A protein surface that mixes exposed strand backbone, oily side chains and charged loops poses an awkward chemical problem. A binder has to cover the oily parts while finding partners for the polar groups it takes away from water. The surface here belongs to a YokE-like PH domain-containing protein from Enterococcus, and the binder is a 70-residue miniprotein. All structures and binding outcomes below are computational predictions, and none has been measured.

The target sequence: MGFILQHEELKNYLKERNLLFGSDKIVYAQLPAENYAWLSITTKSIVILQVDMFGRLVKEGELVLNAEQTAFRFMENTFASYNFIAKENEKNEEFFIFKISKRILGNKQHKRDLEDLKQLYIKK

The starting binder: SLRATVRLANGAEFLVTLKANGEIISVELLKPAEGEEESSESAEERRERDERAARRLARRRMKGYRRRHQ

The two are predicted to dock like this:
């Protein structure tokens, strides 16, 4: 097992914690304050699984955001990354930003799930 | 503000409300820790410890970015 977790491992952990819902899209993100985490995103929730400097899950606990009460959107940050933005509602000036690279070396599922998420949040 | 449920490894759950700058507006106990570990701590001391852990977790993971330039 390398330093890059695979989706199977992440889904097993989520299932063990009763946080896997079958439609989960799992992407790797940089949090504000230079922390890194895997995000498991569904229509109902976003689960934040922080990793340590070796890429292992920090098992102190998890944060769960209510996706139904939070507005999300993607904004291209650079040619290599997106900002995934979360607000309590669309009119709130304060927001939380997750920086998501378009690709993660050693984890092909990240890109697939990211593309699925973009299609769900693409504006008409 | 953003509401998040913090689930600690010991089973305790807190509802934490945060501002984007990391300021915590409220912390509400939703579920106390499951099981008891051998400890000299009172129940109140354990709750305070767990609350501090929940605040730290929420602040570190959900500190937002206020974009005055966007």
């Amino acid at each position: 097992m390398g330093f890059i977790l695979q989706h199977e491992e992440l889904k097993n952990y989520l299932k063990e914690r009763n946080l896997l819902f079958g439609s989960d899209k799992i992407v790797y993100a940089q949090l504000p304050a230079e922390n890194y985490a895997w995000l498991s995103i569904t229509t109902k929730s976003i689960v934040i699984l922080q990793v340590d400097m070796f890429g292992r899950l920090v098992k102190e606990g998890e944060l769960v955001l209510n996706a139904e009460q939070t507005a999300f959107r993607f904004m291209e940050n650079t040619f290599a990354s997106y900002n995934f933005i979360a607000k309590e509602n669309e009119k709130n000036e304060e927001f939380f930003i997750f920086k998501i690279s378009k690709r993660i070396l050693g984890n092909k599922q990240h890109k697939r799930d990211l593309e699925d998420l973009k299609q769900l949040y693409i504006k008409k | 503000s953003l509401r998040a449920t913090v689930r600690l490894a010991n089973g305790a759950e807190f509802l934490v409300t945060l501002k984007a700058n990391g300021e915590i507006i409220s912390v509400e106990l939703l579920k106390p820790a499951e099981g008891e570990e051998e400890s000299s701590e009172s129940a109140e001391e354990r709750r305070e410890r767990d609350e501090r852990a929940a605040r730290r977790l929420a602040r570190r993971r959900m500190k937002g970015y206020r974009r005055r330039h966007q």

In the starting model, the binder's first strand pairs with the target's backbone at Glu62 and Val64, while its helix lies over the target's Leu31, Ile48, Gln50 and Leu63. Each round mutates the current lead, initially this starting design, and is compared with it.

## Round 1: position 58

What does a negative charge do in the binder's helix? A58D replaces an alanine that just grazes the target's Leu63. The variant ranks far worse, with no reliable bound pose. A likely reason is the cost of pulling a carboxylate out of water beside a leucine, and aspartate is also a poor helix former.

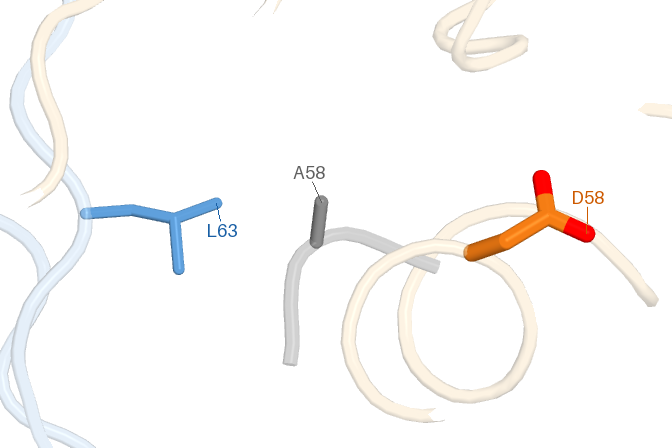
A58D beside the target's Leu63, with the variant overlaid on the earlier pose, the old side chain in gray, the new one in orange and the target in blue. These views use one predicted model apiece and draw its polar contacts as dashes; some don't hold up in repeat predictions, and the text doesn't count them.

## Round 2: position 20

How does a larger side chain fare in this binder loop? A20L changes an alanine resting on the target's Phe96. The ranking is about the same, so alanine stays. Leucine also reaches the target's Lys87 and Glu88, but the binder shifts, trading its backbone bonds to the target's Glu62 and Val64 for a different set. The gains and losses may cancel.

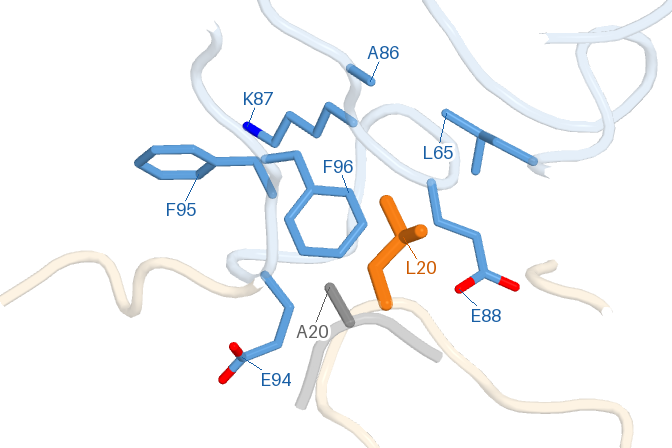
A20L near the target's Lys87, Glu88 and Phe96, with the old binder overlaid on the new pose.

## Round 3: position 1

What happens with proline at the start of the chain? S1P replaces a serine whose backbone and side chain both hydrogen-bond to the target's Glu88. This ranks better and becomes the current lead. Proline only brushes the target's Glu88 and Glu94, so the contacts do not explain the gain, though the serine's bonds look dispensable.

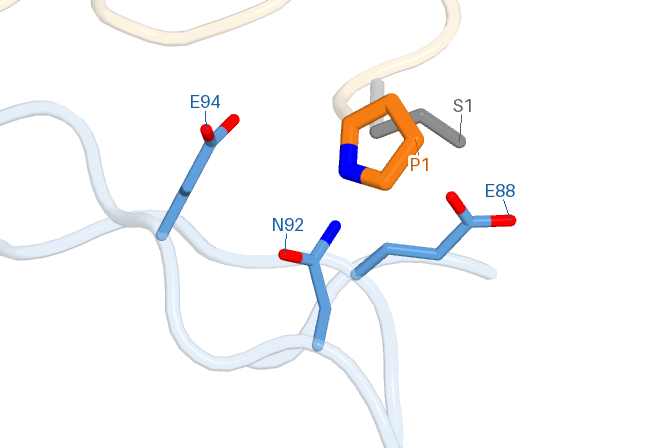
S1P with the target's Glu88, Asn92 and Glu94.

## Round 4: positions 19 and 64

How do two loop positions respond together? K19V changes a lysine that skims the target's Glu94 and Phe96, and G64Q a glycine that skims its Pro32 and Phe96. The pair ranks worse and is dropped. Val19 hardly meets the target, while Gln64 hydrogen-bonds to the target's Gln50. The pose moves, and backbone bonds to the target's Glu60 and Asn35 disappear. That may outweigh the new contacts, but neither mutation can be singled out.

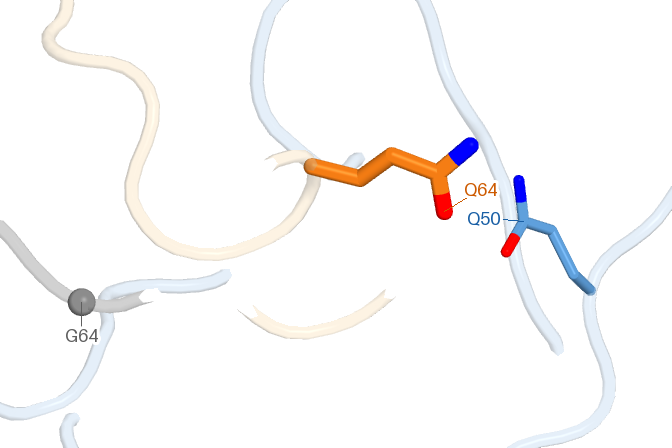
G64Q and the target's Gln50, with the old binder overlaid on the new pose.

## Round 5: positions 2 and 64

What do two added lysines do? L2K replaces a leucine lying against the target's Leu65, Thr70 and Phe96, and G64K replaces the glycine near its Pro32 and Phe96. The result ranks far worse and yields no trustworthy pose. Putting a charge into the leucine's oily seat is a plausible cause, although losing the glycine could matter too.

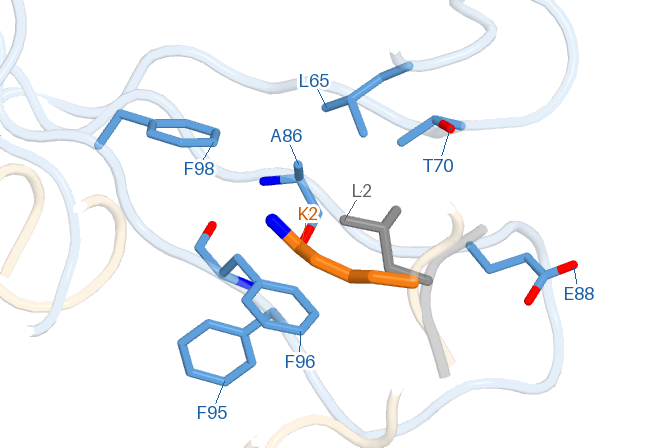
L2K near the target's Leu65, Thr70 and Phe96, with the variant overlaid on the earlier pose.

## Round 6: position 61

Does this helix position prefer arginine or isoleucine? R61I replaces an arginine that leans on the target's Leu31, Gln50 and Leu63 and hydrogen-bonds to its Gln50 and the backbone of its Gly61. The mutation ranks better and is carried forward. Isoleucine sits against the target's Ile48, Gln50 and Leu63. It probably covers this largely hydrophobic patch without the cost of partly burying a charge.

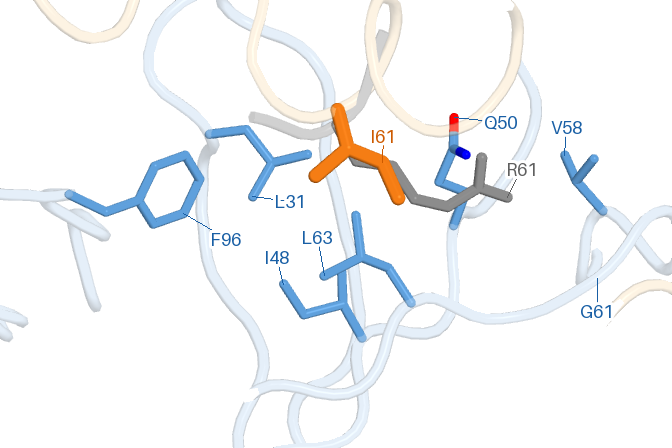
R61I among the target's Leu31, Ile48, Gln50 and Leu63.

## Round 7: position 57

Does side-chain branching matter one helical turn away? L57I changes a leucine lying over the target's Gly61. The ranking hardly moves, and leucine is kept. Isoleucine touches the target's Glu60 as well as Gly61, and either isomer seems able to cover this stretch.

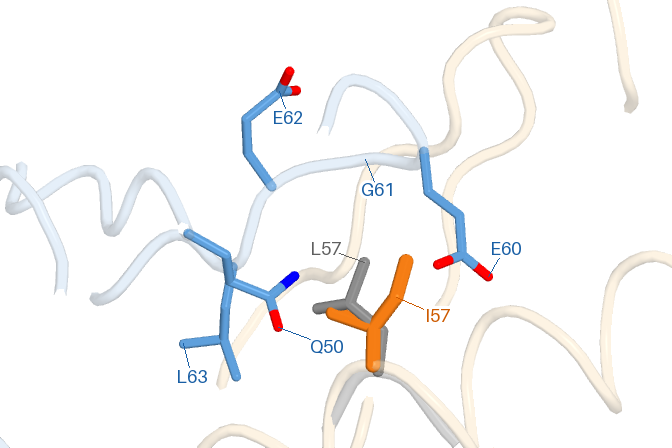
L57I over the target's Glu60 and Gly61.

## Round 8: position 8

What does an aromatic ring do at the end of the binder's first strand? L8F replaces a leucine that contacts the target's Arg17 through a backbone hydrogen bond. It ranks worse and is set aside. Phenylalanine keeps that bond and presses on the target's Glu60, but the binder's Ala9 stops packing there and its Arg7 loses a backbone bond to the target's Arg17. The rigid ring may crowd its neighbours.

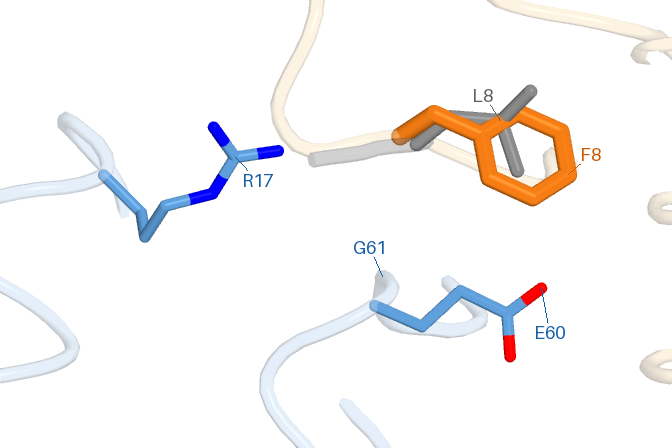
L8F with the target's Arg17, Glu60 and Gly61.

## Round 9: position 60

How much does a salt bridge contribute here? R60A shortens a binder arginine that pairs with the target's Glu60, hydrogen-bonds to its Gln50 and makes a backbone bond to its Asn35. The two designs rank about level, and arginine remains. Alanine keeps only the backbone bond, suggesting that the side chain's polar contacts add little over what water provides.

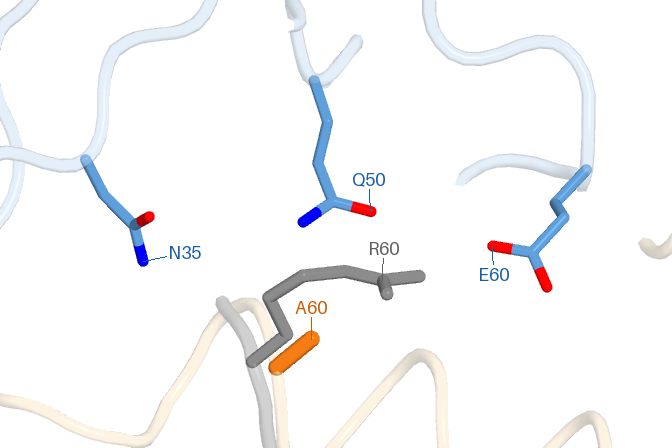
R60A with the target's Asn35, Gln50 and Glu60.

## Round 10: position 2

Is the target sensitive to the shape of this strand residue? L2I changes a leucine resting on the target's Phe96. There is no clear change in rank, so the current lead stands. Isoleucine makes the same contact, as one might expect of an equally oily side chain.

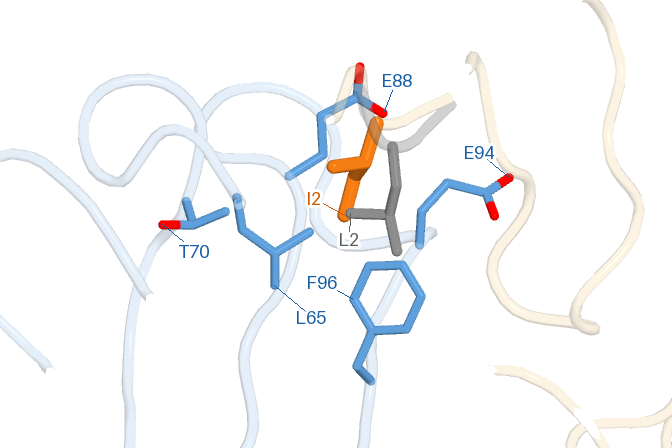
L2I near the target's Leu65 and Phe96.

## Round 11: positions 18 and 65

What comes of changing the second strand and the tail at once? L18K replaces a leucine with no consistent target contact, and Y65I a tyrosine lying on the target's Pro32 and Phe96. Together they rank worse and are discarded. Lys18 merely grazes the target's Glu94, and Ile65 keeps only the Phe96 contact. The lysine might disturb the binder's own fold, or isoleucine might suit the tail poorly, but the pair cannot separate these ideas.

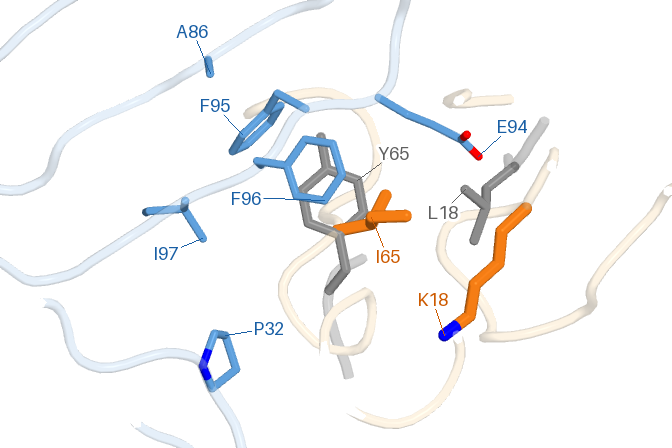
Y65I and L18K near the target's Pro32, Glu94 and Phe96.

## Round 12: positions 9 and 57

How does an amide fare just after the first strand? A9N changes an alanine that touches the target's Glu60 and makes backbone bonds to its Arg17 and Glu60, while L57I again changes the leucine over its Gly61. The combination ranks about even and is not adopted. Asn9 keeps alanine's contacts and adds a hydrogen bond to the target's Lys59 backbone. Since L57I alone was neutral, the extra bond appears to be worth little.

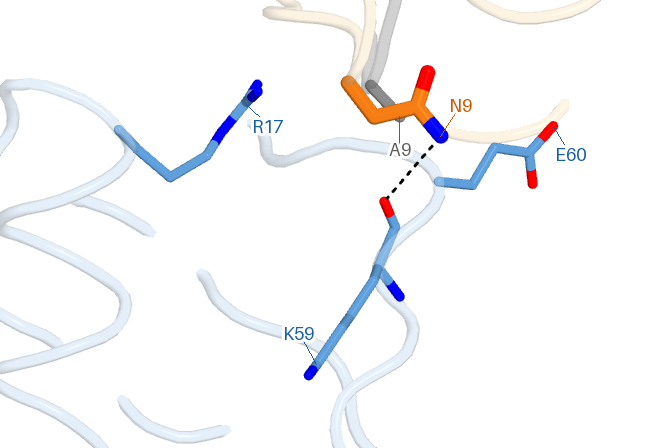
A9N with the target's Arg17, Lys59 and Glu60.

## Round 13: positions 3 and 4

What if two strand neighbours trade polar and nonpolar character? R3I replaces an arginine that lightly touches the target's Leu65, Asn66 and Gln69, and A4Q an alanine seated on its Leu63. This design ranks far worse, and no convincing complex emerges. Glutamine would push a polar amide toward hydrophobic surface, a reasonable suspect, though R3I may share the blame.

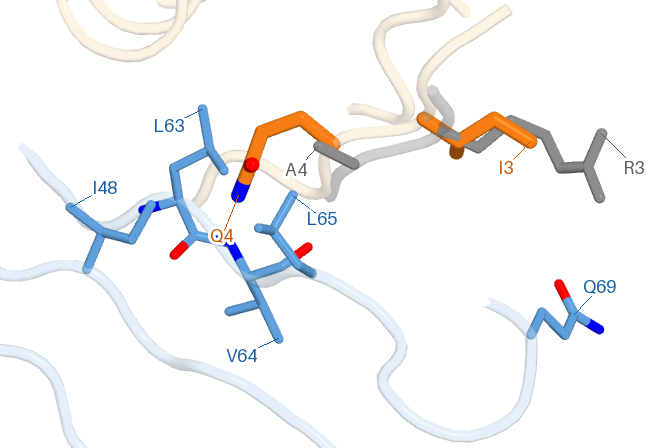
A4Q and R3I near the target's Leu63, Val64 and Leu65, with the variant overlaid on the earlier pose.

## Round 14: positions 1 and 2

How does an acidic first residue behave? P1E replaces the proline that brushes the target's Glu88, and L2I again changes the leucine on its Phe96. The ranking is essentially unchanged, and neither is kept. Glu1 makes a backbone bond to the target's Glu88, and Ile2 stays on Phe96. Whatever favoured proline over serine is apparently not unique to its ring.

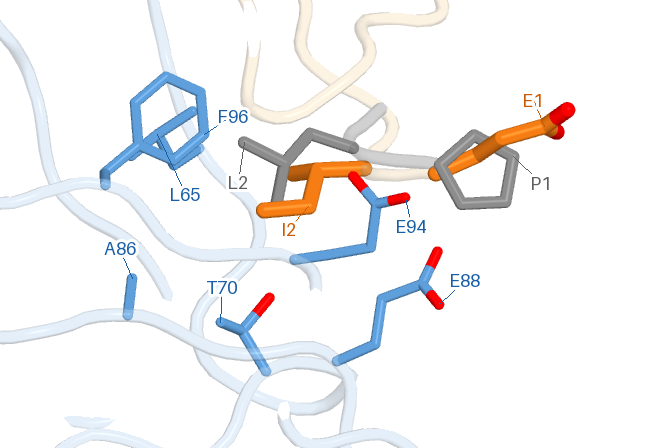
L2I and P1E near the target's Glu88 and Phe96.

## Round 15: position 61

How does a flexible chain compare with a branched one? I61M changes the isoleucine against the target's Ile48, Gln50 and Leu63. The two rank about equally, so isoleucine stays. Methionine also touches the target's Leu63 but otherwise turns to its Leu31 and Phe96. Uncharged, hydrophobic bulk seems to count for more here than exact shape.

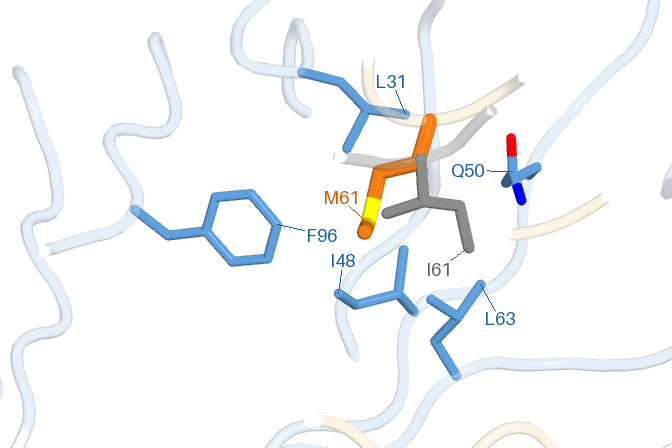
I61M among the target's Leu31, Ile48, Gln50, Leu63 and Phe96.

## Round 16: position 4

What does more hydrophobic bulk do on the first strand? A4I enlarges the alanine on the target's Leu63. It leaves the ranking about where it was and is not retained. Isoleucine also reaches the target's Leu65 and Phe96, while the binder's Ile61 loses contact with the target's Gln50. There seems to be room for a larger nonpolar residue, with no net reward.

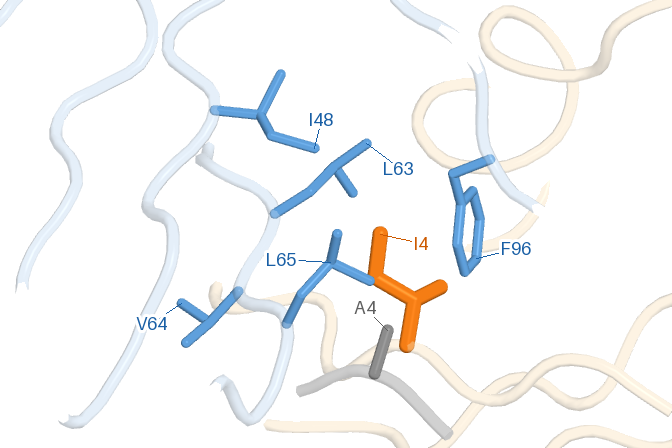
A4I with the target's Leu63, Leu65 and Phe96.

## Round 17: positions 3 and 65

What follows from trimming two side chains? R3K changes the arginine that skims the target's Leu65, Asn66 and Gln69, and Y65G removes the ring lying on its Pro32 and Phe96. The pair ranks better, and both mutations join the current lead. Neither new residue does more than graze the target. Elsewhere, the binder's Ala20 gains contacts with the target's Glu94 and Phe96, and its Met62 with the target's Leu63. Glycine may let the tail and nearby residues settle, but its effect cannot be separated from the lysine's.

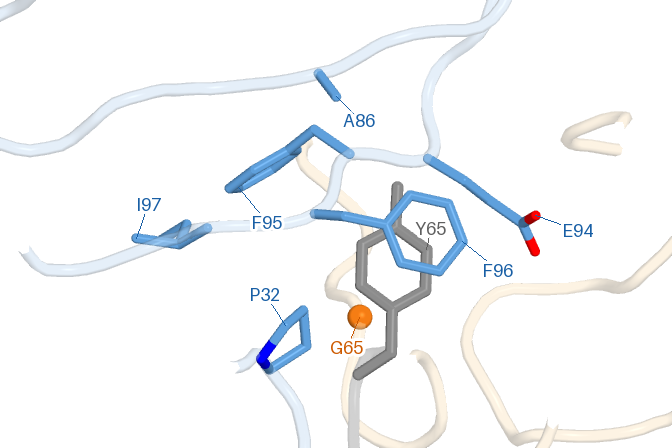
Y65G near the target's Pro32, Phe95 and Phe96.

## Round 18: position 8

How does methionine fare at the strand's end? L8M changes the leucine whose backbone bonds to the target's Arg17. It ranks much the same, and leucine is retained. The backbone bond survives, though the binder's Arg56 loses a salt bridge to the target's Glu60. A flexible chain may fit where phenylalanine's ring was awkward.

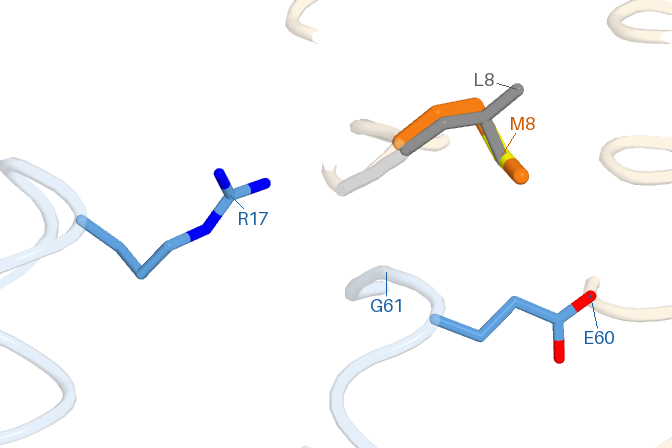
L8M with the target's Arg17, Glu60 and Gly61.

## Round 19: position 64

What does a hydrophobic side chain do just past the helix? G64L replaces the glycine that grazes the target's Pro32. The variant ranks worse and is dropped. Leucine meets the target's Leu31 and Asn35, but the binder's Ile61 loses its contact with Leu31 and its Ala20 no longer rests on the target's Phe96. Every design replacing this glycine has fallen behind, which suggests that the turn needs its small size or backbone freedom.

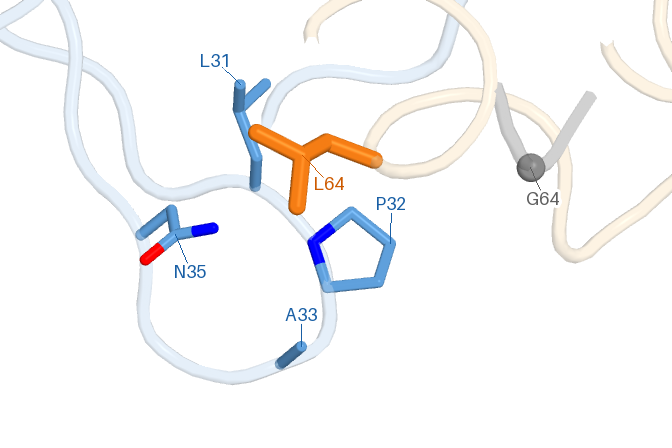
G64L near the target's Leu31, Pro32 and Asn35, with the old binder overlaid on the new pose.

## The final design

The best design comes from round 17 and carries S1P, R3K, R61I and Y65G. It ranks far better than the start, with a confidently predicted interface.

Its sequence: PLKATVRLANGAEFLVTLKANGEIISVELLKPAEGEEESSESAEERRERDERAARRLARRIMKGGRRRHQ

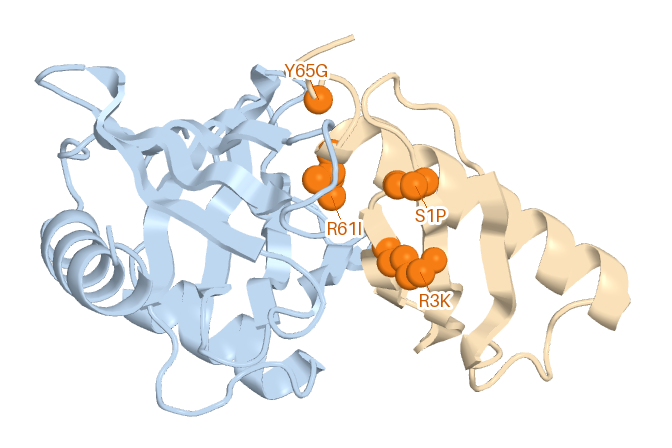
The final complex, with the target in pale blue, the binder in pale orange and the side chains that differ from the start as orange spheres.

## What this target wants

The predictions favor a binder that pairs backbones with the target and covers the hydrophobic patch alongside. The binder's Thr5, Arg7 and Ala9 make backbone bonds to the target's Val64, Glu62 and Glu60. In the final model, the binder's tail adds more, from Lys63, Arg66 and Arg68 to the target's Ala33, Phe95 and Glu93.

The patch centres on the target's Leu63 and Phe96 and is covered by the binder's Leu2, Ala4, Val6, Leu57, Ile61 and Met62. Nonpolar side chains are favored here, with some freedom of shape: leucine or isoleucine at 2 and 57, alanine or isoleucine at 4, and isoleucine or methionine rather than arginine at 61. Binder position 8 does better with leucine or methionine than with phenylalanine. Glycine is favored at 64, and glycine at 65 with lysine at 3 is supported as a pair.

The clearest thing to avoid is charge against the patch, as with aspartate at binder position 58. Lysine at 2 and glutamine at 4 are also suspect, although each was tried only alongside another mutation. Side-chain hydrogen bonds and salt bridges around the rim, such as those from binder positions 9 and 60, do little for predicted binding.